Biochemist: Which surface of the target does this nanobody cover?

Structural biologist: A helical stretch and a neighbouring strand of a stress-response A/B barrel domain-containing protein from Eubacteriales. All structures and binding effects here are computed, not measured.

Biochemist: The target sequence is: MVKHIVFWNVRNDDQKKHNMEEMKKRLTALVGKVDGLISAEVGFNFNEKGYDLALYSIFKDKASLDGYQVHPDHLKVKEFVHSVITDRAVVDFEF

The starting nanobody is: ELQLVESGGGLVQAGGSLTVSCAASGFLDSDTIMGWSRQAPGKERELVAAIAYNGVIDYADTVKGRFTISRDNAKNTLYLQMNSLKPEDTAMYYCAAIITVRNGITSLDYYYWGQGTQVTVSG

Modelled complex:
């Protein structure tokens, strides 16, 4: 199985909280739509320093994670995410 | 600077076929995802097909089995072959590229869009 962990910063404007909530909604809604995506959890950092939020997701295997990268539903979510973020970091690992 | 130029759109009869192409000029690498989106009048833009540099492909359900995306990396050209066309496929078709730029341990995605090419399917 594969963990896909992503950290983001969201642009610092009057929509920041709304945009973070919308990211959480759209990212978690992908469970059941993307083959091999087992779970997706989004958490907001309660500290003011560091990244604003994180995705913690689990995929069946590396091939499912590769398919996720081109999945139309995910790419639509990614378009929104890109429109509101300022930074992104990713780690992927097997377990 | 990446530029995307679509061509090959036109009028086609229902049940017919058409291939649209997208010439990319500029930098493309192994982190680039390319795709086709379409927008019909009064409707939201819909991503119909995407291809990663390593050849992994997916399609929207509305076009699976009828459309084929392909990529000629030597020519930096993206293709969408559309078969069994329906009036519902009438839309402006946009080429898109998503380039990931890495900066140490972090990364950002940059989206590039073409001007679009019109496909009109008459019933």

Numbering runs sequentially along each chain, without an antibody scheme. Binder Ile33 rests against target Gln69, and binder Ala50 against target Val70. How would binding shift with I33T and A50R?

Structural biologist: It would likely weaken. No reliable pose emerges. Arginine may crowd target Val70, but either change could be responsible.

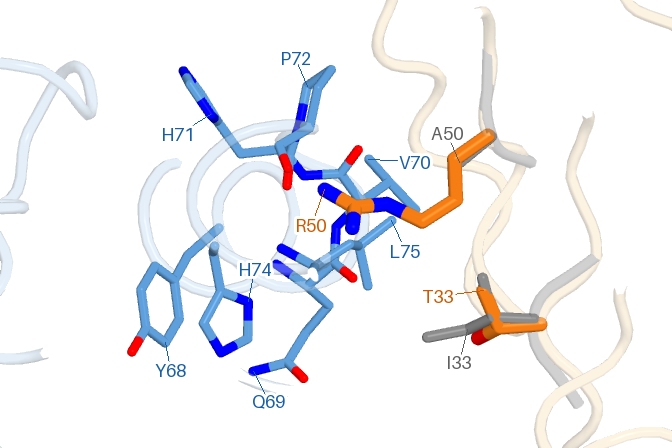
I33T and A50R overlaid on the earlier pose near target Gln69 and Val70, with old side chains gray, new ones orange and target residues blue. These views use one predicted model apiece and draw its polar contacts as dashes; the discussion ignores those that don't recur across predictions.

Biochemist: Does the Y110L, Y111R mutant hold on more tightly?

Structural biologist: Binder Tyr110 has no stable contact, while Tyr111 lies against target Lys78, Glu79 and His82, hydrogen-bonding to the backbone of the first two. The predicted grip loosens. The pose is uncertain, but losing the ring at 111 may remove useful packing.

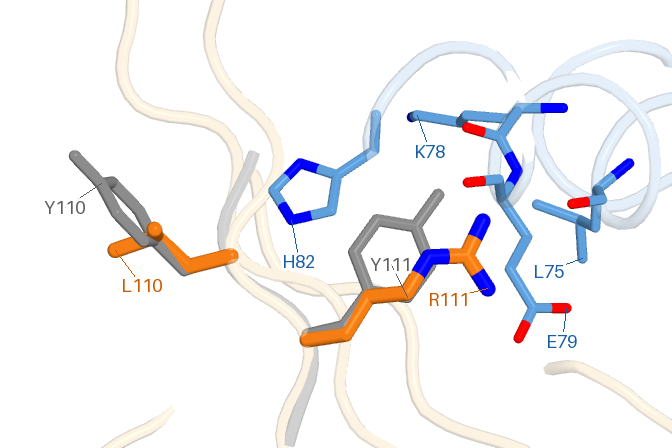
Y110L and Y111R overlaid on the earlier pose near target Lys78, Glu79 and His82.

Biochemist: After I33D alone, at the contact with target Gln69, how well does the nanobody bind?

Structural biologist: Probably less well, again without a dependable pose. A carboxylate may be costly where a hydrophobic side chain sat. The start remains the running best.

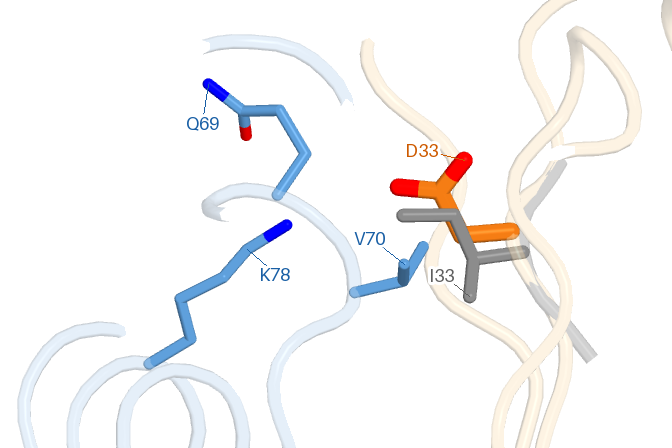
I33D near target Gln69 and Val70.

Biochemist: Binder Asp58, in CDR2, meets target Val70, His71 and Pro72. Does D58N compromise recognition?

Structural biologist: No, predicted recognition improves greatly, making this the running best. Asn58 keeps the Val70 and His71 contacts and hydrogen-bonds to the target's Gly67 backbone. Unlike aspartate, an amide can donate to a carbonyl and carries no charge to bury, which probably helps. Binder Ile33 shifts from target Gln69 to Val70, while binder Ala60 and Ile98 reach target Pro72 and Leu75, respectively.

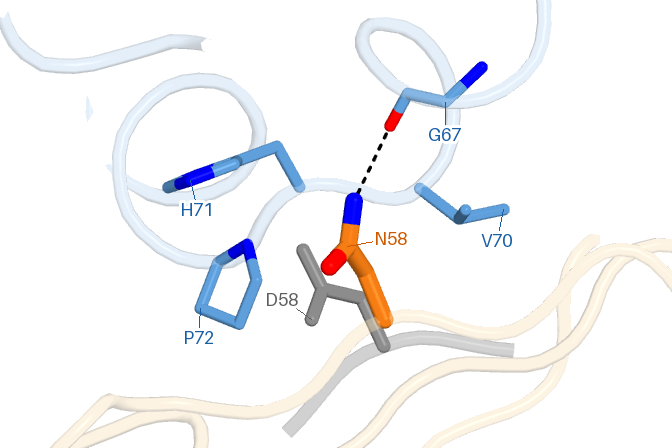
D58N beside target Gly67, Val70 and His71.

Biochemist: Binder Arg102 has no lasting contact; Tyr111 now rests on target Lys78 and Glu79, hydrogen-bonding to the Leu75 and Glu79 backbone. True or false: the R102Y, Y111F mutant and the running best bind about equally?

Structural biologist: False; the mutant is predicted to bind better, and both changes carry forward. Tyr102 finds no steady partner, Phe111 keeps the packing, and binder Arg45 gains a salt bridge to target Glu79. The hydroxyl at 111 seems dispensable, though neither change can take sole credit.

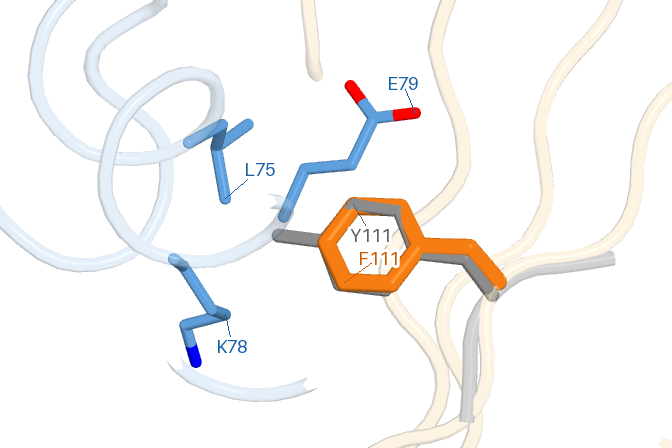
Y111F beside target Leu75, Lys78 and Glu79.

Biochemist: Binder Ala50 sits against target Val70, which binder Ile51 only grazes. Would A50M with I51E strengthen the grip?

Structural biologist: No, the modelled grip weakens. Met50 also reaches target Leu75, Glu51 stays marginal, and binder Ala60 loses target Pro72. Methionine may be too bulky, or glutamate may unsettle the nanobody's own packing.

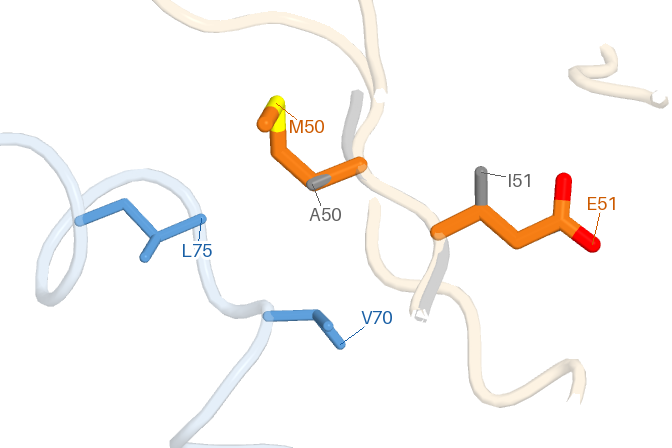
A50M and I51E near target Val70 and Leu75.

Biochemist: Binder Ser30 has no regular partner, and Ile57 just brushes target Val70. How would binding shift with S30E and I57A?

Structural biologist: It would probably strengthen, and both join the running best. Neither position gains a contact, and binder Ala60 loses target Pro72, so the contacts don't explain the improvement.

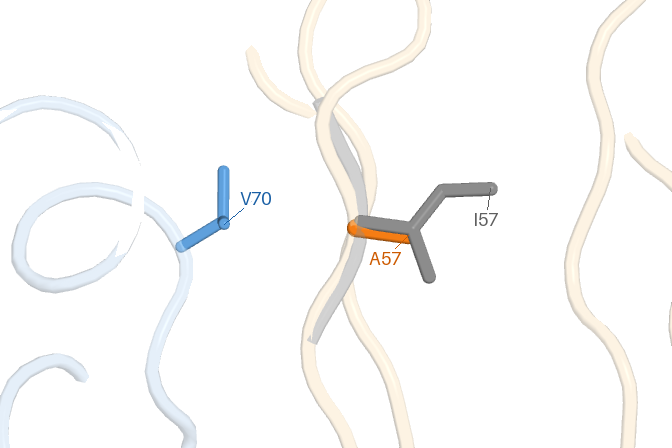
I57A near target Val70.

Biochemist: Does the D109L, F111Q mutant hold the target more tightly?

Structural biologist: Binder Asp109 forms salt bridges with target Lys78 and Arg88 and a backbone hydrogen bond to His82; binder Phe111 covers target Lys78 and Glu79. The predicted grip loosens sharply. Leu109 touches the same partners without those bonds, Gln111 scarcely reaches Glu79, and binder Ile98 loses target Leu75. Losing the charge and the ring may both matter.

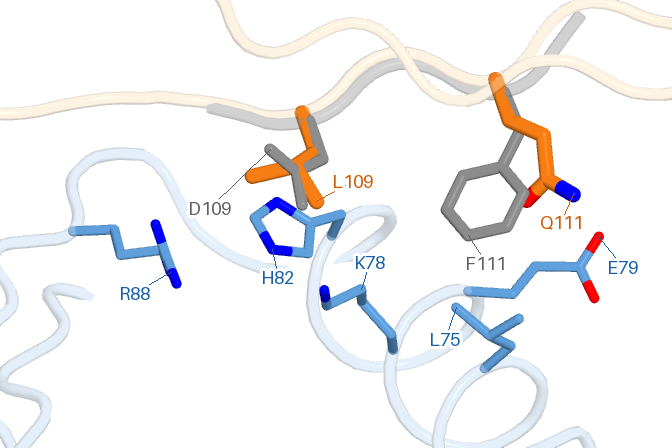
D109L and F111Q among target Lys78, Glu79, His82 and Arg88.

Biochemist: Binder Ile33 now contacts target Gln69 and Val70. Binder Thr106 lies against target Asp87 and Arg88, hydrogen-bonding to Asp87. After I33L and T106G, how good is binding?

Structural biologist: Probably about as good as before, so the running best stands. Both new residues make only glancing contacts, while binder Ala60 regains target Pro72. The threonine's hydrogen bond may be inessential.

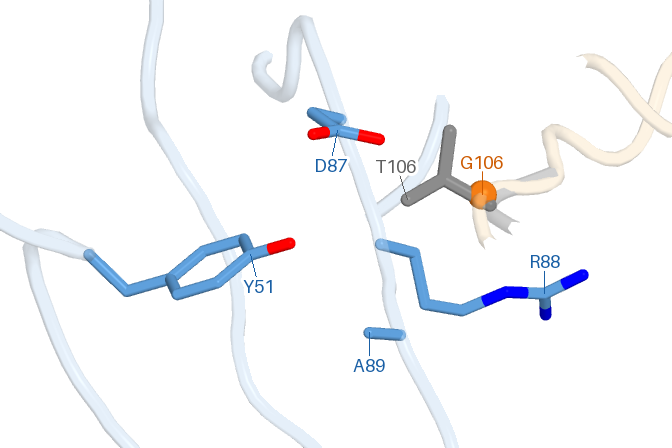
T106G near target Asp87 and Arg88.

Biochemist: Binder Val56 touches target Asp66, and binder Asn58 bonds to the target's Gly67 backbone. Do V56K and N58M compromise recognition?

Structural biologist: Yes, in the prediction. Lys56 only skims Asp66, forming no salt bridge. Met58 lies against target Gly67, Val70 and His71 but lacks the hydrogen bond, a plausible part of the cost.

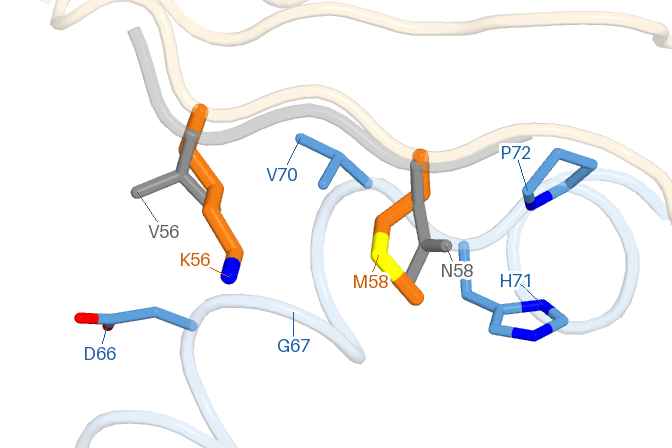
V56K and N58M near target Asp66, Gly67, Val70 and His71.

Biochemist: Binder Ile51 grazes target Val70. Binder Ser107 hydrogen-bonds to target Arg88, both backbone to backbone and through a side chain. True or false: I51M with S107W leaves binding about equal?

Structural biologist: False; computed binding is worse. Met51 stays peripheral, and Trp107 retains only a backbone bond to Arg88. Binder Thr106 trades packing on Arg88 for a bond to its backbone, and binder Leu108 loses target Thr86 and Asp87. The bulky ring may disturb CDR3's fit along the strand.

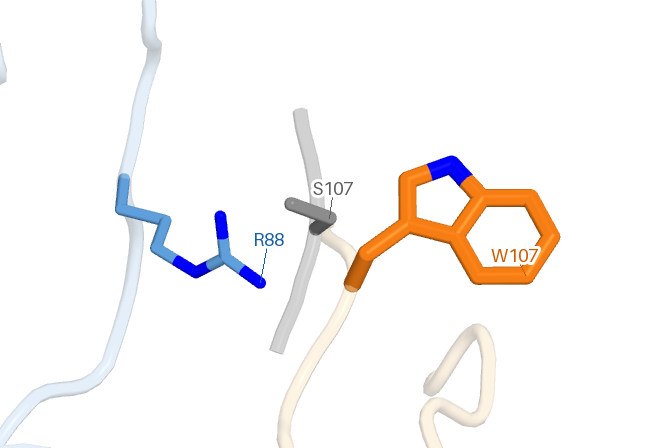
S107W beside target Arg88.

Biochemist: Binder Ala57 hardly meets target Val70, while binder Phe111 rests on target Lys78 and Glu79. Would A57L with F111P strengthen the grip?

Structural biologist: No, it is expected to weaken greatly. Leu57 remains marginal. Binder Pro111 and Tyr110 now lean on target His82, binder Asp109 loses its packing there, and binder Ile98 leaves target Leu75. Proline may reshape the loop besides removing the aromatic surface.

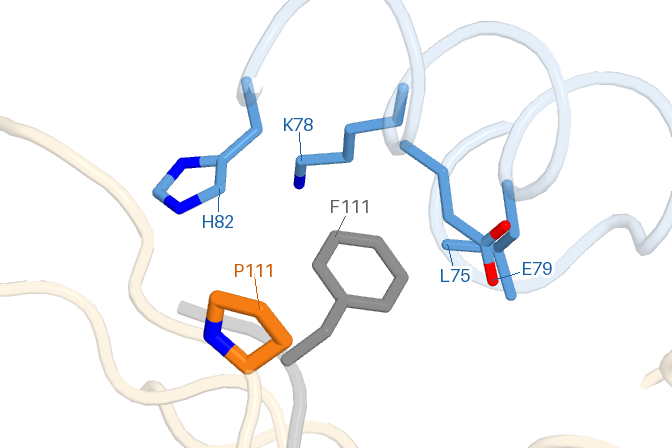
F111P near target Lys78, Glu79 and His82.

Biochemist: How would binding shift with F111H alone, at that same contact with target Lys78 and Glu79?

Structural biologist: It would likely weaken a great deal. His111 keeps only Glu79; binder Ile98 loses target Leu75, and binder Leu108 loses target Thr86. A smaller, polar ring seems poorly suited to the hydrocarbon stems of those charged side chains.

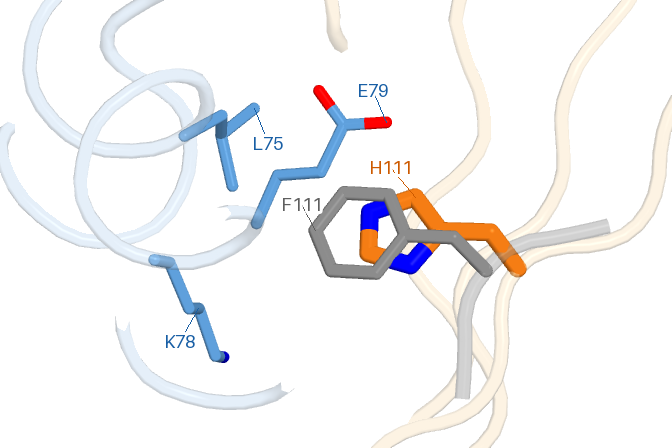
F111H beside target Leu75, Lys78 and Glu79.

Biochemist: And with F111S replacing that phenyl ring, does the mutant hold on more tightly?

Structural biologist: Seemingly not; its predicted grip loosens. Ser111 has no persistent contact, and binder Ile98 again loses target Leu75, suggesting that the ring also supports neighbouring packing. The contacts don't explain why serine costs less than histidine.

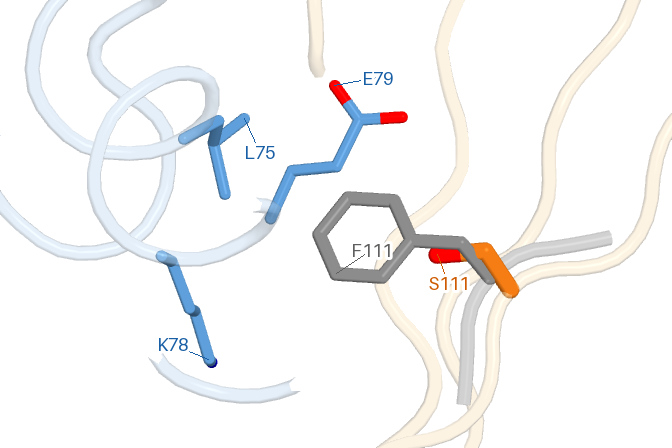
F111S near target Leu75, Lys78 and Glu79.

Biochemist: Binder Ala57 skims target Val70, and binder Ser107 bonds with target Arg88. After A57L and S107D, how well does the nanobody bind?

Structural biologist: Probably less well. Leu57 adds no packing, and Asp107 loses the bonds to Arg88 despite its complementary charge. Binder Thr106 switches its hydrogen bond from target Asp87 to the Arg88 backbone, and binder Leu108 loses target Thr86. Geometry may matter more than charge here.

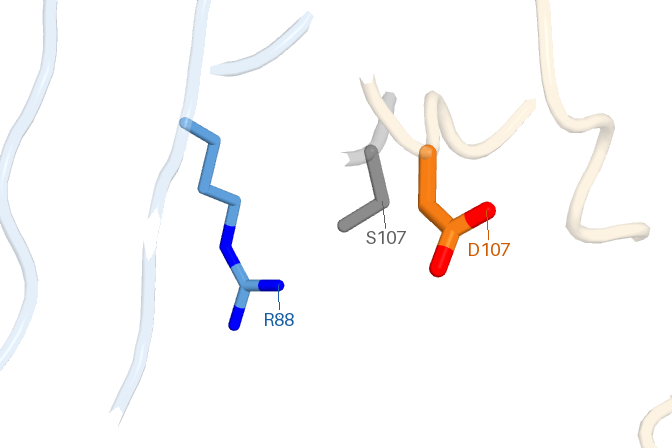
S107D beside target Arg88.

Biochemist: Binder Ile51 brushes target Val70; binder Asn58 touches target Val70 and His71 and bonds to Gly67. Do I51L and N58Y compromise recognition?

Structural biologist: Yes, severely, by prediction. Leu51 stays marginal, while Tyr58 rests on target Val70 and Pro72 without the Gly67 bond. Binder Ile33 loses Val70, and binder Leu47 and Ile98 lose target Leu75, with Ile98 meeting target Lys78 instead. The large ring may displace the surrounding interface.

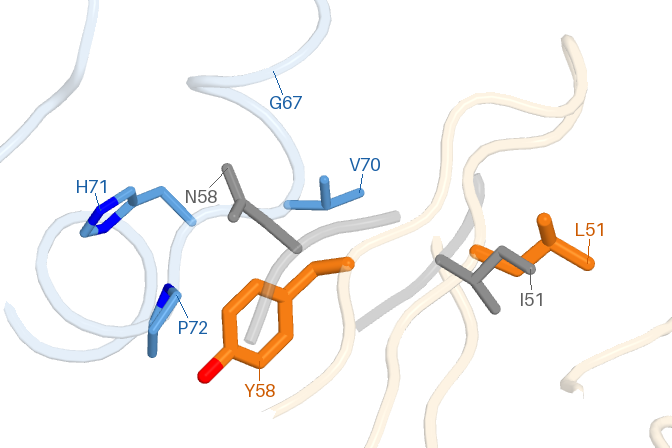
I51L and N58Y near target Gly67, Val70 and Pro72.

Biochemist: Binder Ala50 contacts target Val70, and binder Tyr59 just reaches target Pro72. True or false: the A50M, Y59M mutant binds about as well as the running best?

Structural biologist: False; it is predicted to bind worse. Met50 adds target Leu75, and Met59 remains peripheral. Every mutant enlarging position 50 fares worse, hinting at limited room, although each carries a second change.

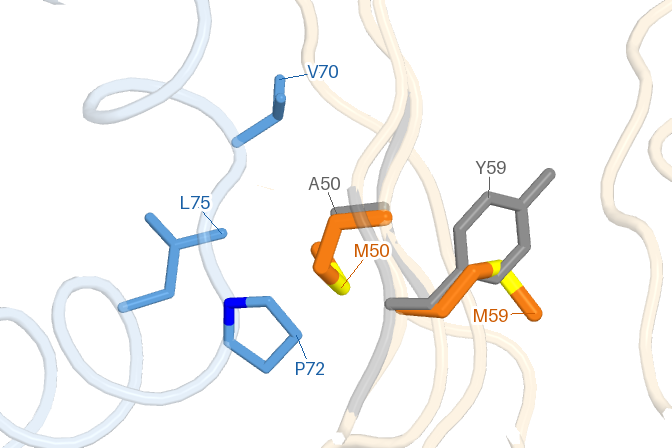
A50M and Y59M near target Val70, Pro72 and Leu75.

Biochemist: Which design is best overall?

Structural biologist: The one carrying S30E, I57A, D58N, R102Y and Y111F. Its interface is confidently modelled, and it is predicted to bind far better than the start.

Its sequence is: ELQLVESGGGLVQAGGSLTVSCAASGFLDEDTIMGWSRQAPGKERELVAAIAYNGVANYADTVKGRFTISRDNAKNTLYLQMNSLKPEDTAMYYCAAIITVYNGITSLDYFYWGQGTQVTVSG

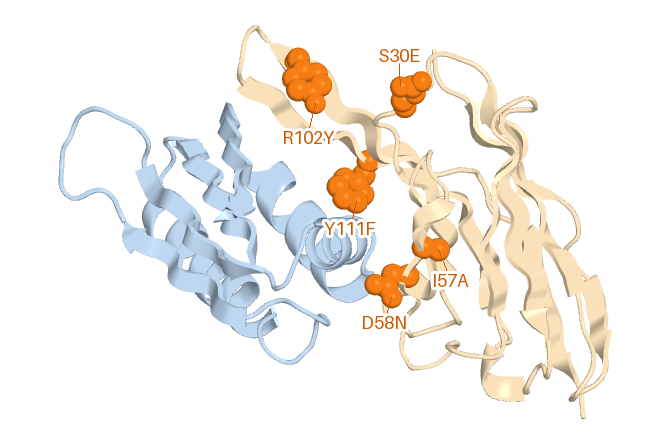
The final complex, with the target pale blue, the binder pale orange and side chains that differ from the start as orange spheres.

Biochemist: So what does this target want from a binder?

Structural biologist: Along the helical stretch, the predictions favor asparagine at binder position 58, bonding to the target's Gly67 backbone, and phenylalanine at 111, covering target Lys78 and Glu79. Hydrophobic binder residues at 33, 47, 50 and 98 cover target Val70, Pro72 and Leu75, with 50 probably best kept small. Binder Glu44 and Arg45 pair with target Lys76 and Glu79, though no mutant tests them.

Toward the strand, they favor serine at binder position 107, bonded to target Arg88, and aspartate at 109, bridging target Lys78 and Arg88; both preferences come from paired changes. They argue against aspartate at 33 or 107, bulky replacements at 50, 58 or 107, and trading the phenyl ring at 111 for histidine, proline or a polar, non-aromatic side chain.